# Side-chain substitutions in a minibinder against a Wnt family protein

The target was a Wnt family protein from Flavobacteriaceae, possibly a single domain of it.

Target sequence: MAILPTLSATKVCMQTADQWYGKAHHLNGKANAFRHAYWNYCIAKNCYNKSYTIEHSLQYSKWITDWHEKAFPNRDLPRAMDLHNNKIGRLLFKSHPNLSLEQAAEKCRILAEQSVFIKSVPEIKNIKNQMVHIVK

Starting binder sequence: QPDDDDDGEDEEDERDQLLQREYMEAMFKVVIPAADALEELERRGASPRAMRRVIRAFLREFRRLVRKYRRARAQ

Here is the predicted structure of the unmutated complex.
């Protein structure tokens, strides 16, 4: 049953990222940071709309996006970037669960514009409420 | 060693990003039809059996892409 909310969220996220950023969201820059955060928000929001609690929606969003990172192994730095930006999207849902998906996308766009360029995994440790990216 | 290998790491990063882009584009082509099918079935109030058929087909394609990606990455 959570598969439908997951696939619907993935469709919306990918279509929005394509529309706003073109092919840039496939690279490890700010557009990719947008996509990962918004993806997690959309998954959690769709679960919440299917009567999950906020906490269960967050738990499921984390579980499925962590599993995706394991299914598609990557080098340590891009993986850490993706996991961090996934978490930022979930924190946005925890703080603002009642945004429309359009409103959430705009907030993720602003956060992605402000994302921090990093060169190494240890730099992520002290970044709590900002997105990160590794390609300028 | 006068031939420093720092530039080799940059080339591997680019190849990894291109591979990731390829599989994200492929995943996009698998996800959209599955999402559209499930949304339509839900809208019609279709049986759980019909929903499971679409989910099973999606999971088969997803697993195929995961295996293909992992093989390509190992080369």
């Amino acid at each position: 049953m959570a598969i439908l909310p997951t696939l619907s969220a993935t469709k919306v996220c990918m279509q929005t990222a394509d529309q706003w950023y073109g092919k840039a969201h496939h690279l490890n820059g700010k557009a990719n940071a947008f996509r990962h955060a918004y993806w997690n928000y959309c998954i959690a929001k769709n679960c919440y709309n299917k009567s999950y609690t906020i906490e269960h929606s967050l738990q499921y969003s984390k579980w499925i996006t962590d599993w995706h990172e394991k299914a598609f192994p990557n080098r340590d730095l891009p993986r850490a970037m993706d996991l961090h930006n996934n978490k930022i999207g979930r924190l946005l849902f925890k703080s603002h669960p009642n945004l429309s998906l359009e409103q959430a996308a705009e907030k993720c766009r602003i956060l992605a514009e402000q994302s921090v360029f990093i060169k190494s995994v240890p730099e992520i440790k002290n970044i709590k409420n900002q997105m990160v990216h590794i390609v300028k | 060693q006068p031939d420093d290998d720092d530039d080799g790491e940059d080339e591997e990063d680019e190849r990894d990003q291109l591979l990731q882009r390829e599989y994200m584009e492929a995943m996009f082509k698998v996800v959209i039809p599955a999402a559209d099918a499930l949304e339509e079935l839900e809208r019609r109030g279709a049986s759980p059996r019909a929903m499971r058929r679409v989910i099973r087909a999606f999971l088969r394609e997803f697993r195929r892409l995961v295996r293909k990606y992992r093989r390509a990455r190992a080369q």

Every complex described here was modeled, and every binding outcome was a prediction rather than a measurement.

## Mutant 1

The starting binder, serving as the reference, received three substitutions: glutamate 39 to alanine, arginine 70 to glutamate and arginine 73 to asparagine. On the target, Glu39 had hydrogen-bonded to Ser8 and formed a salt bridge with Lys11, Arg70 had hydrogen-bonded to the Lys70 and Ala71 backbone, and Arg73 had rested against Pro73 and Asn74.

Predicted affinity decreased sharply, and the reference was kept. The mutant could not be placed reliably on the target, so its contacts were unknown. Removing polar anchors at both ends of the interface may have been responsible.

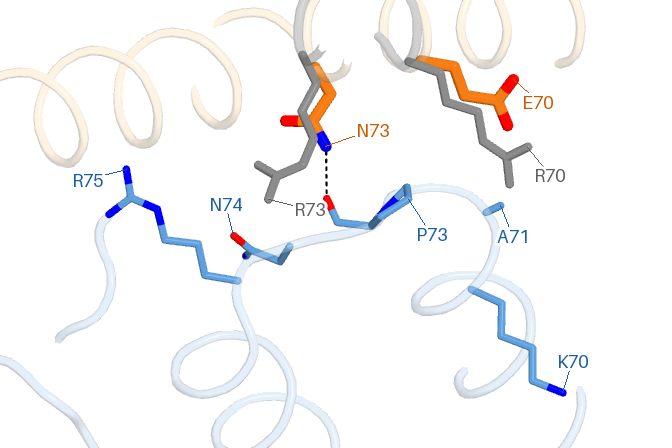
Arginine 73 to asparagine and arginine 70 to glutamate near target Lys70, Ala71, Pro73 and Asn74, with old side chains gray, new ones orange and target residues blue. The close-ups each come from a single predicted structure, whose polar contacts are dashed; only those that persist from model to model count as bonds in the text.

## Mutant 2

This mutant changed glutamate 25 to serine and alanine 35 to asparagine, both in the binder's second helix. Glu25 had grazed target His26, while Ala35 had nestled against target Leu7 and Lys11.

The pair was predicted to diminish binding and was dropped. Ser25 made no lasting contact. Asn35 hydrogen-bonded to the target's Ser8 backbone, but binder Glu39 lost its bonds to Ser8 and Lys11. The larger side chain probably crowded a close approach between helices.

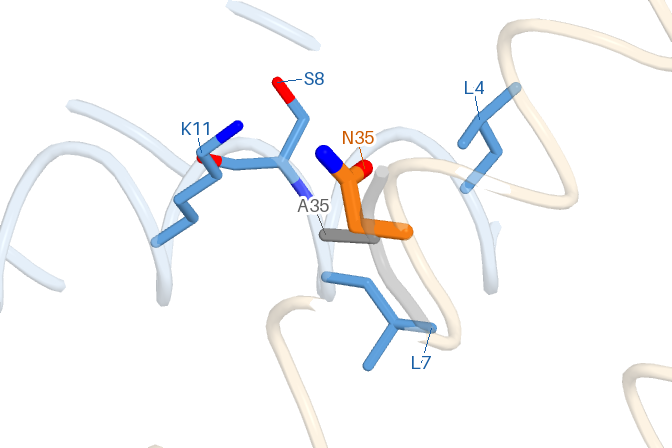
Alanine 35 to asparagine beside target Leu4, Leu7, Ser8 and Lys11.

## Mutant 3

The substitutions were glutamate 12 to tyrosine and leucine 38 to phenylalanine. Glu12 had formed a salt bridge with target Arg75, and Leu38 had touched target Leu4.

A large decrease in predicted affinity left the reference in place. Tyr12 lay against Arg75 without pairing with its charge. Phe38 reached target Ile3, Leu4 and Leu7, but binder Val31 lost Leu7. Either the missing salt bridge or the ring's bulk could have outweighed the added contacts.

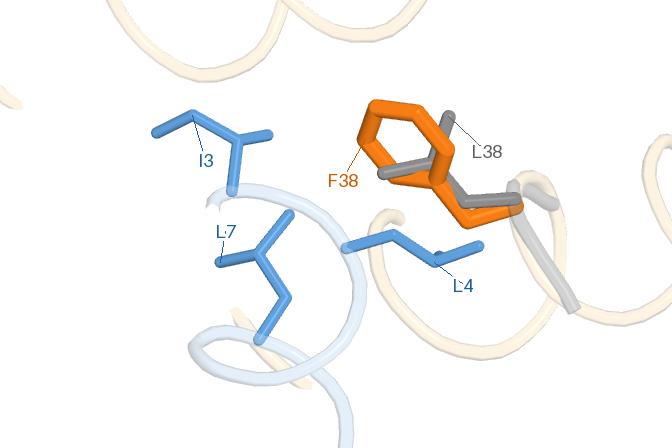
Leucine 38 to phenylalanine among target Ile3, Leu4 and Leu7.

## Mutant 4

Next came glutamate 25 to methionine, at the fringe of target His26, and alanine 35 to arginine, against target Leu7 and Lys11.

This mutant was predicted to diminish binding greatly and was discarded. Met25 remained peripheral. Arg35 hydrogen-bonded to target Ser8 but brought positive charge close to Lys11, and binder Leu38 and Glu39 lost their partners. Both larger residues tried at position 35 thus coincided with broken Glu39 bonds, suggesting there was little room.

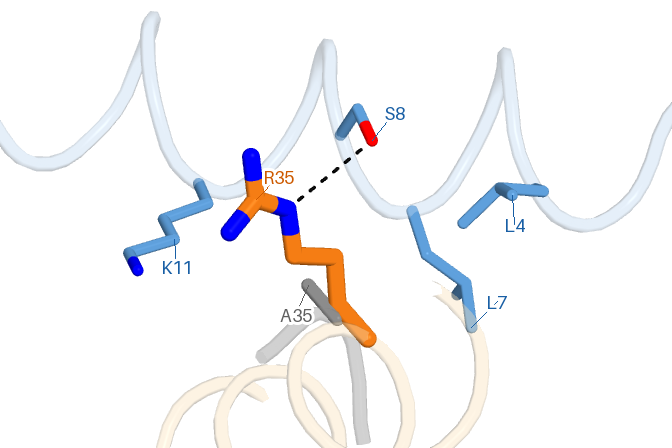
Alanine 35 to arginine beside target Leu7, Ser8 and Lys11.

## Mutant 5

This mutant combined alanine 34 to valine, isoleucine 55 to valine and arginine 70 to tyrosine. Ala34 had skimmed target Leu7. In the binder's third helix, Ile55 had touched target Ile3, and Arg70 had bonded to the target's Lys70 and Ala71 backbone.

Predicted affinity decreased, so the reference stood. Val34 added little, and the shorter Val55 hardly reached Ile3. Tyr70 met target Pro73 and kept only the Ala71 bond. Looser contact at both ends was a plausible cause.

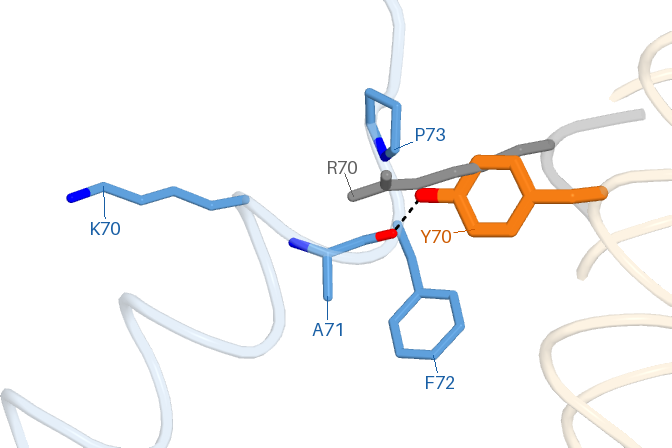
Arginine 70 to tyrosine near target Lys70, Ala71, Phe72 and Pro73.

## Mutant 6

The substitutions were isoleucine 32 to leucine, phenylalanine 58 to glutamine and tyrosine 69 to methionine. On the target, Ile32 had touched Lys11 and Phe58 had touched Leu7. Tyr69 had lain against Phe72 and Pro73, hydrogen-bonding to the latter's backbone.

Predicted affinity fell steeply, and none was retained. Leu32 added target Gln15, and Gln58 still met Leu7, but Met69 lost the hydrogen bond and Phe72. Binder Met27 and Phe62 also lost Phe72, so removing two aromatic rings may have unsettled the hydrophobic face.

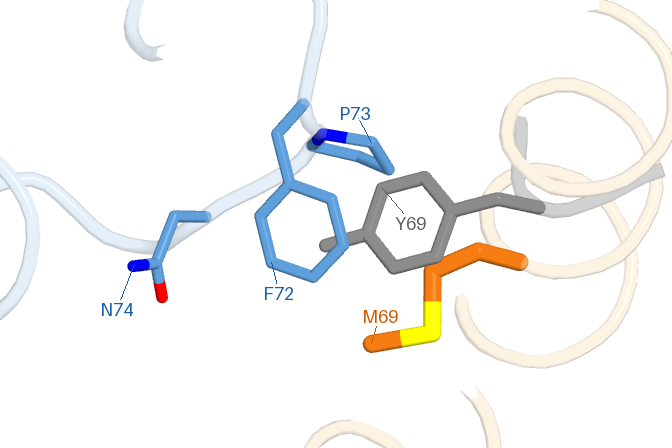
Tyrosine 69 to methionine beside target Phe72, Pro73 and Asn74.

## Mutant 7

Glutamate 39 to glutamine altered the partner of target Ser8 and Lys11, while valine 66 to tryptophan enlarged a residue touching target Ala71 and Phe72.

Together they were predicted to diminish binding severely and were set aside. Neutral Gln39 kept neither the salt bridge nor the hydrogen bond. Trp66 bonded to the Ala71 backbone, but binder Met27, Tyr69 and Arg70 each lost a contact. Lost charge, added bulk or both could have explained the result.

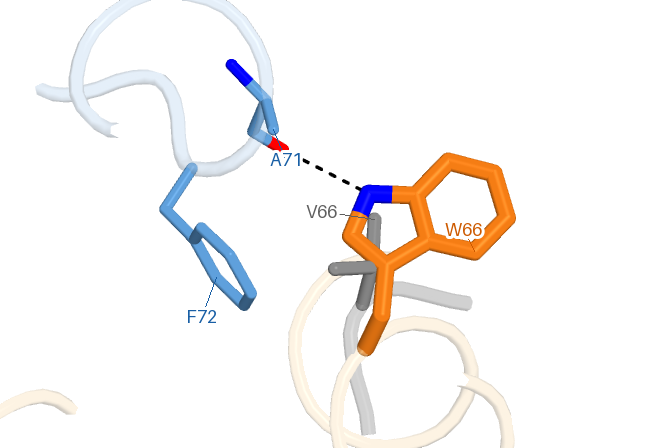
Valine 66 to tryptophan beside target Ala71 and Phe72.

## Mutant 8

Both substitutions lay in the binder's third helix: phenylalanine 58 to methionine, against target Leu7, and arginine 70 to asparagine, at the target's Lys70 and Ala71 backbone.

The reference stayed, because predicted affinity decreased greatly. Met58 still touched Leu7, while the shorter Asn70 bonded only to Ala71. As in mutant 6, binder Val31 lost Leu7 and Met27 lost target Phe72, hinting that the Phe58 ring supported the neighboring helix.

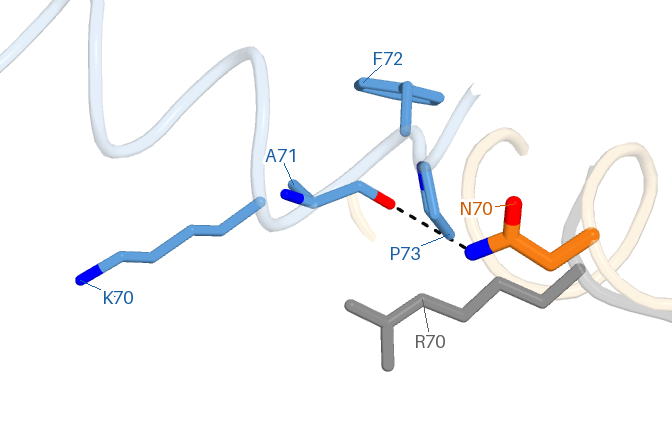
Arginine 70 to asparagine near target Lys70, Ala71, Phe72 and Pro73.

## Mutant 9

This mutant carried glutamate 9 to glutamine, glutamine 20 to glutamate and glutamate 39 to arginine. On the target, Glu9 had brushed Arg75, Gln20 had brushed the Phe72–Asn74 loop, and Glu39 had engaged Ser8 and Lys11.

The combination was predicted to diminish binding greatly and went no further. Gln9 stayed marginal, and Glu20 gained a salt bridge with target Arg35, but Arg39 lost both bonds. All three mutants lacking Glu39 had fared very poorly, implicating its negative charge, although none changed it alone.

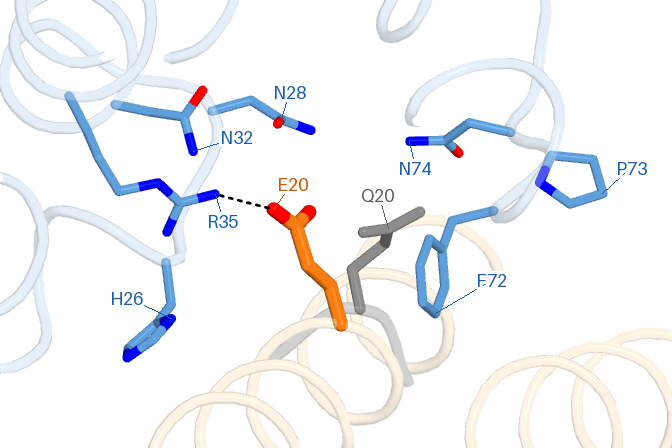
Glutamine 20 to glutamate near target His26, Arg35, Phe72 and Asn74.

## Mutant 10

The substitutions were glutamine 17 to methionine, arginine 21 to isoleucine and valine 66 to glutamate. Gln17 had skirted target Leu27 and Asn28. Arg21 had touched target His26, close to the like-charged Lys23, and Val66 had touched target Ala71 and Phe72.

Predicted affinity decreased, and the reference was unchanged. Met17 met Leu27 and Ile21 kept His26, but Glu66 lost Phe72 and binder Arg70 lost Ala71. A carboxylate may have suited this nonpolar patch and its backbone carbonyls poorly.

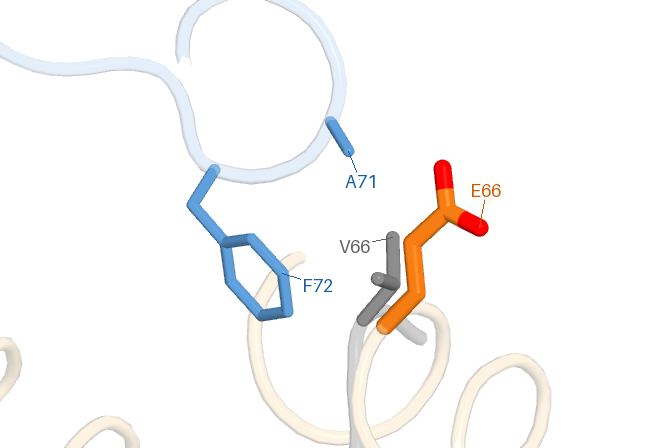
Valine 66 to glutamate beside target Ala71 and Phe72.

## Mutant 11

This mutant paired glutamine 20 to arginine with tyrosine 23 to valine. Gln20 had only grazed the target's Phe72–Asn74 loop, and Tyr23 had made no consistent contact.

The pair was predicted to boost binding, and this mutant became the reference. Arg20 hydrogen-bonded to the Phe72 backbone and lay along Asn74, while Val23 settled against Phe72. A long hydrogen-bond donor and a compact hydrophobic residue plausibly suited this loop, though their contributions were not separated.

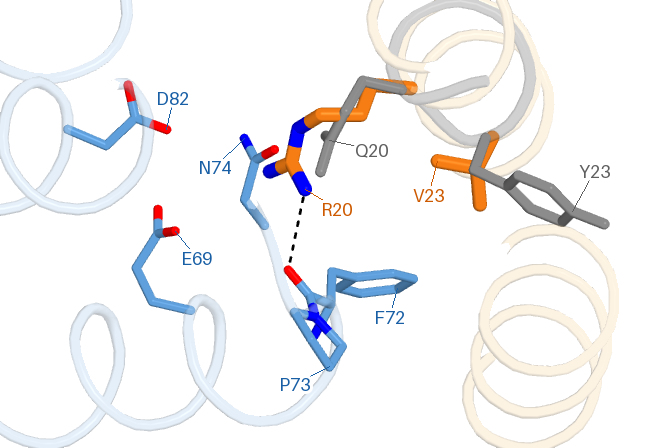
Glutamine 20 to arginine and tyrosine 23 to valine near target Phe72, Pro73 and Asn74.

## Mutant 12

The new reference received glutamate 42 to phenylalanine and phenylalanine 62 to tyrosine. Glu42 had touched target Leu4 and paired with Lys50, while Phe62 had rested against target Trp67 and Phe72.

Predicted affinity was essentially unchanged, so neither was adopted. Phe42 kept Leu4 but gave up the salt bridge. Tyr62 kept its aromatic partners, reached target Ala71 and hydrogen-bonded to His68. Gain and loss may have canceled, or both may have been minor.

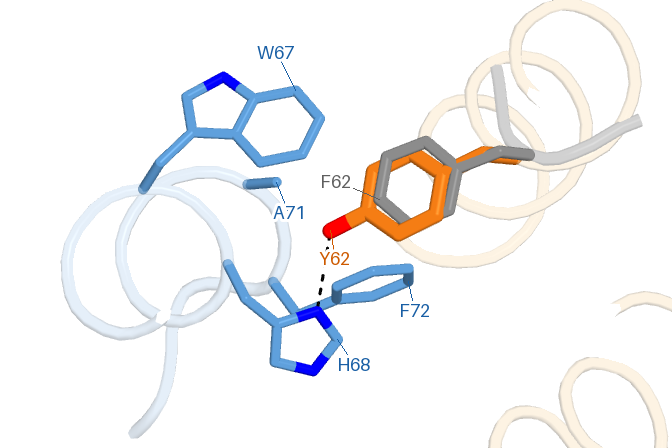
Phenylalanine 62 to tyrosine among target Trp67, His68, Ala71 and Phe72.

## Mutant 13

The substitutions were arginine 21 to isoleucine, methionine 24 to glutamate and phenylalanine 28 to alanine. On the reference's target face, Arg21 had touched target His26 near Lys23, Met24 had touched target His68, and Phe28 had covered target Met14 and Gln15.

Predicted affinity increased, making this the reference, with all three carried forward. Ile21 lay against target His26 and Leu27 without repelling Lys23. Glu24 hydrogen-bonded to His26 and formed a salt bridge with target Arg35, while Ala28 scarcely reached Met14. Better charge matching was a likely reason, though Ile21 had not been enough to rescue mutant 10.

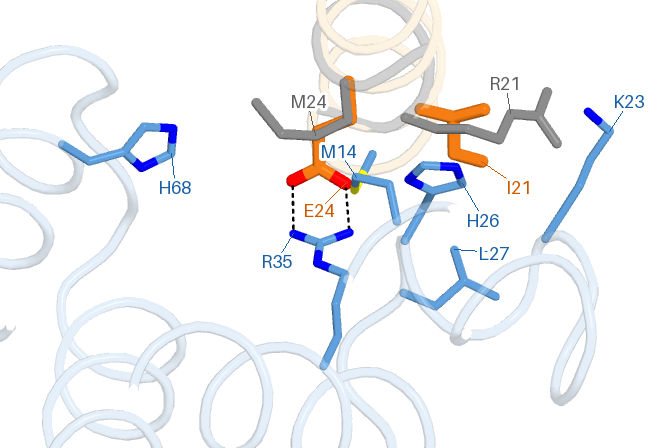
Methionine 24 to glutamate and arginine 21 to isoleucine near target Lys23, His26, Leu27 and Arg35.

## Mutant 14

Aspartate 13 to glutamate lengthened a salt-bridge partner of target Arg75, and phenylalanine 62 to leucine replaced the ring touching target Trp67 and Phe72.

Predicted affinity held steady, and the reference remained. Glu13 largely withdrew from Arg75, but Leu62 kept both contacts. Binder Glu12 and Asp16 also paired with Arg75, which perhaps made one bridge dispensable.

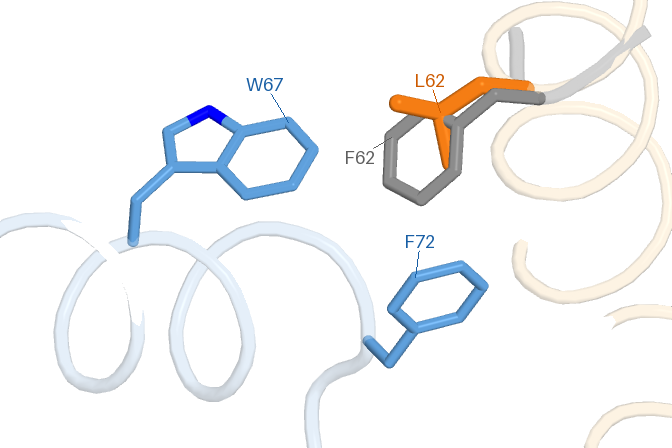
Phenylalanine 62 to leucine beside target Trp67 and Phe72.

## Mutant 15

This mutant introduced isoleucine 32 to methionine, against target Lys11, and valine 66 to lysine, against target Ala71 and Phe72.

No appreciable change in binding was predicted, and neither was kept. Met32 added target Gln15, while Lys66 preserved both of valine's contacts. Its flexible hydrocarbon stem may have supplied nonpolar surface without tryptophan's bulk or glutamate's negative charge.

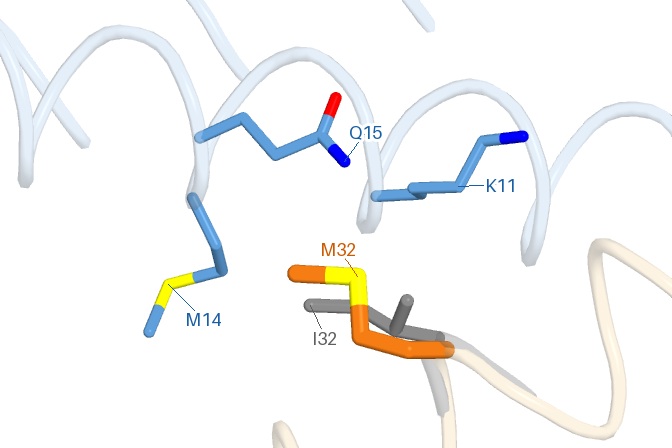
Isoleucine 32 to methionine near target Lys11, Met14 and Gln15.

## Mutant 16

Three binder acids were replaced: glutamate 9 to lysine, glutamate 24 to lysine and glutamate 25 to alanine. Glu9 had made no lasting contact. Glu24 had bonded to target His26 and Arg35, and Glu25, in this reference, had paired with target Lys23.

These substitutions were predicted to diminish binding and were rejected. Lys9 and Ala25 had no stable partners. Lys24 hydrogen-bonded to target His68 but sat near the like-charged Arg35. Trading two salt bridges for a repulsion was the probable cause.

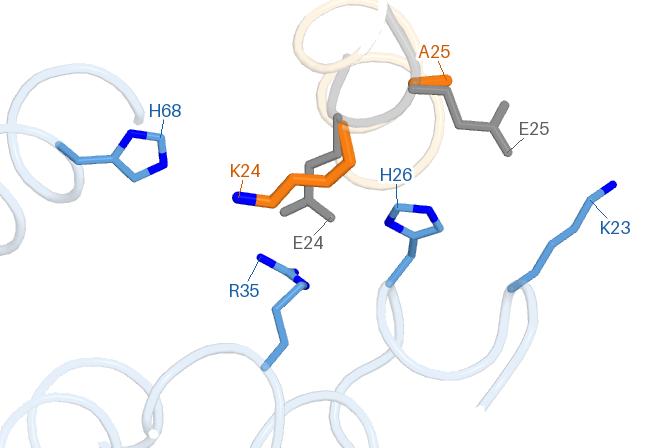
Glutamate 24 to lysine and glutamate 25 to alanine near target Lys23, His26, Arg35 and His68.

## Mutant 17

This mutant combined arginine 20 to glutamine with phenylalanine 62 to leucine. In this reference, Arg20 had only brushed target His26 and the Phe72–Asn74 loop, while Phe62 had touched target Trp67 and Phe72.

Predicted affinity stayed about level, and the reference was retained. Gln20 hydrogen-bonded to target Asn28 and the His26 backbone, and Leu62 again kept both contacts. Arginine therefore seemed unnecessary at position 20 in this background.

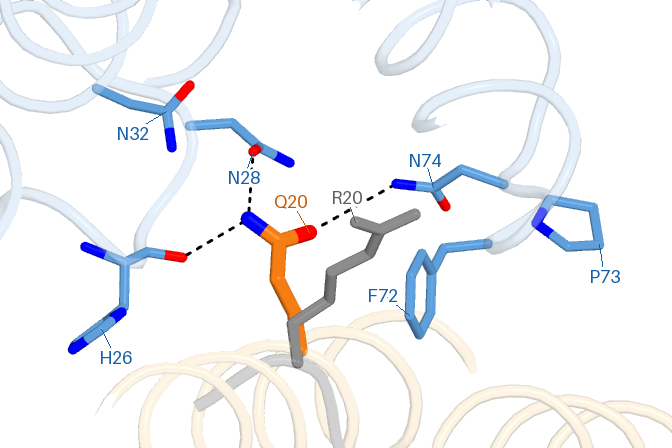
Arginine 20 to glutamine near target His26, Asn28, Phe72 and Asn74.

## The final design and what the target favored

Mutant 13 was the best design overall, with higher predicted affinity than the start and a confidently modeled interface. It carried Arg20 and Val23 from mutant 11, plus Ile21, Glu24 and Ala28.

Final binder sequence: QPDDDDDGEDEEDERDQLLRIEVEEAMAKVVIPAADALEELERRGASPRAMRRVIRAFLREFRRLVRKYRRARAQ

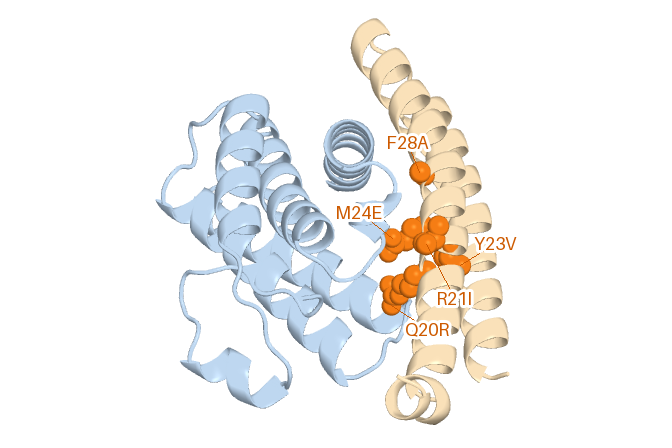
The final complex, with the target pale blue, the binder pale orange and side chains differing from the start as orange spheres.

Because substitutions came in groups, each positional preference was an inference. The predictions favored binder acids facing the target's positive charges: Glu39, and probably Asp36, at Lys11; Glu24 at Arg35; Glu25 at Lys23; and the cluster of Glu12, Asp13 and Asp16 at Arg75.

Along the target's Ile3, Leu4 and Leu7, they favored a small Ala35 with hydrophobic Val31, Leu38, Ile55 and Phe58. Around target Phe72, they favored nonpolar Val23 and Met27, with Tyr69 and Arg70 bonding to the nearby backbone. Ile21 appeared to suit target His26 and Leu27. Binder position 62 tolerated phenylalanine, tyrosine or leucine, and positions 20 and 32 also allowed some variation.

The predictions argued against removing the charge at binder position 39, enlarging 35 or 38, placing positive charge at 24, putting tryptophan or glutamate at 66, and replacing Phe58, Tyr69 or Arg70. A new contact seldom helped when established ones nearby were lost.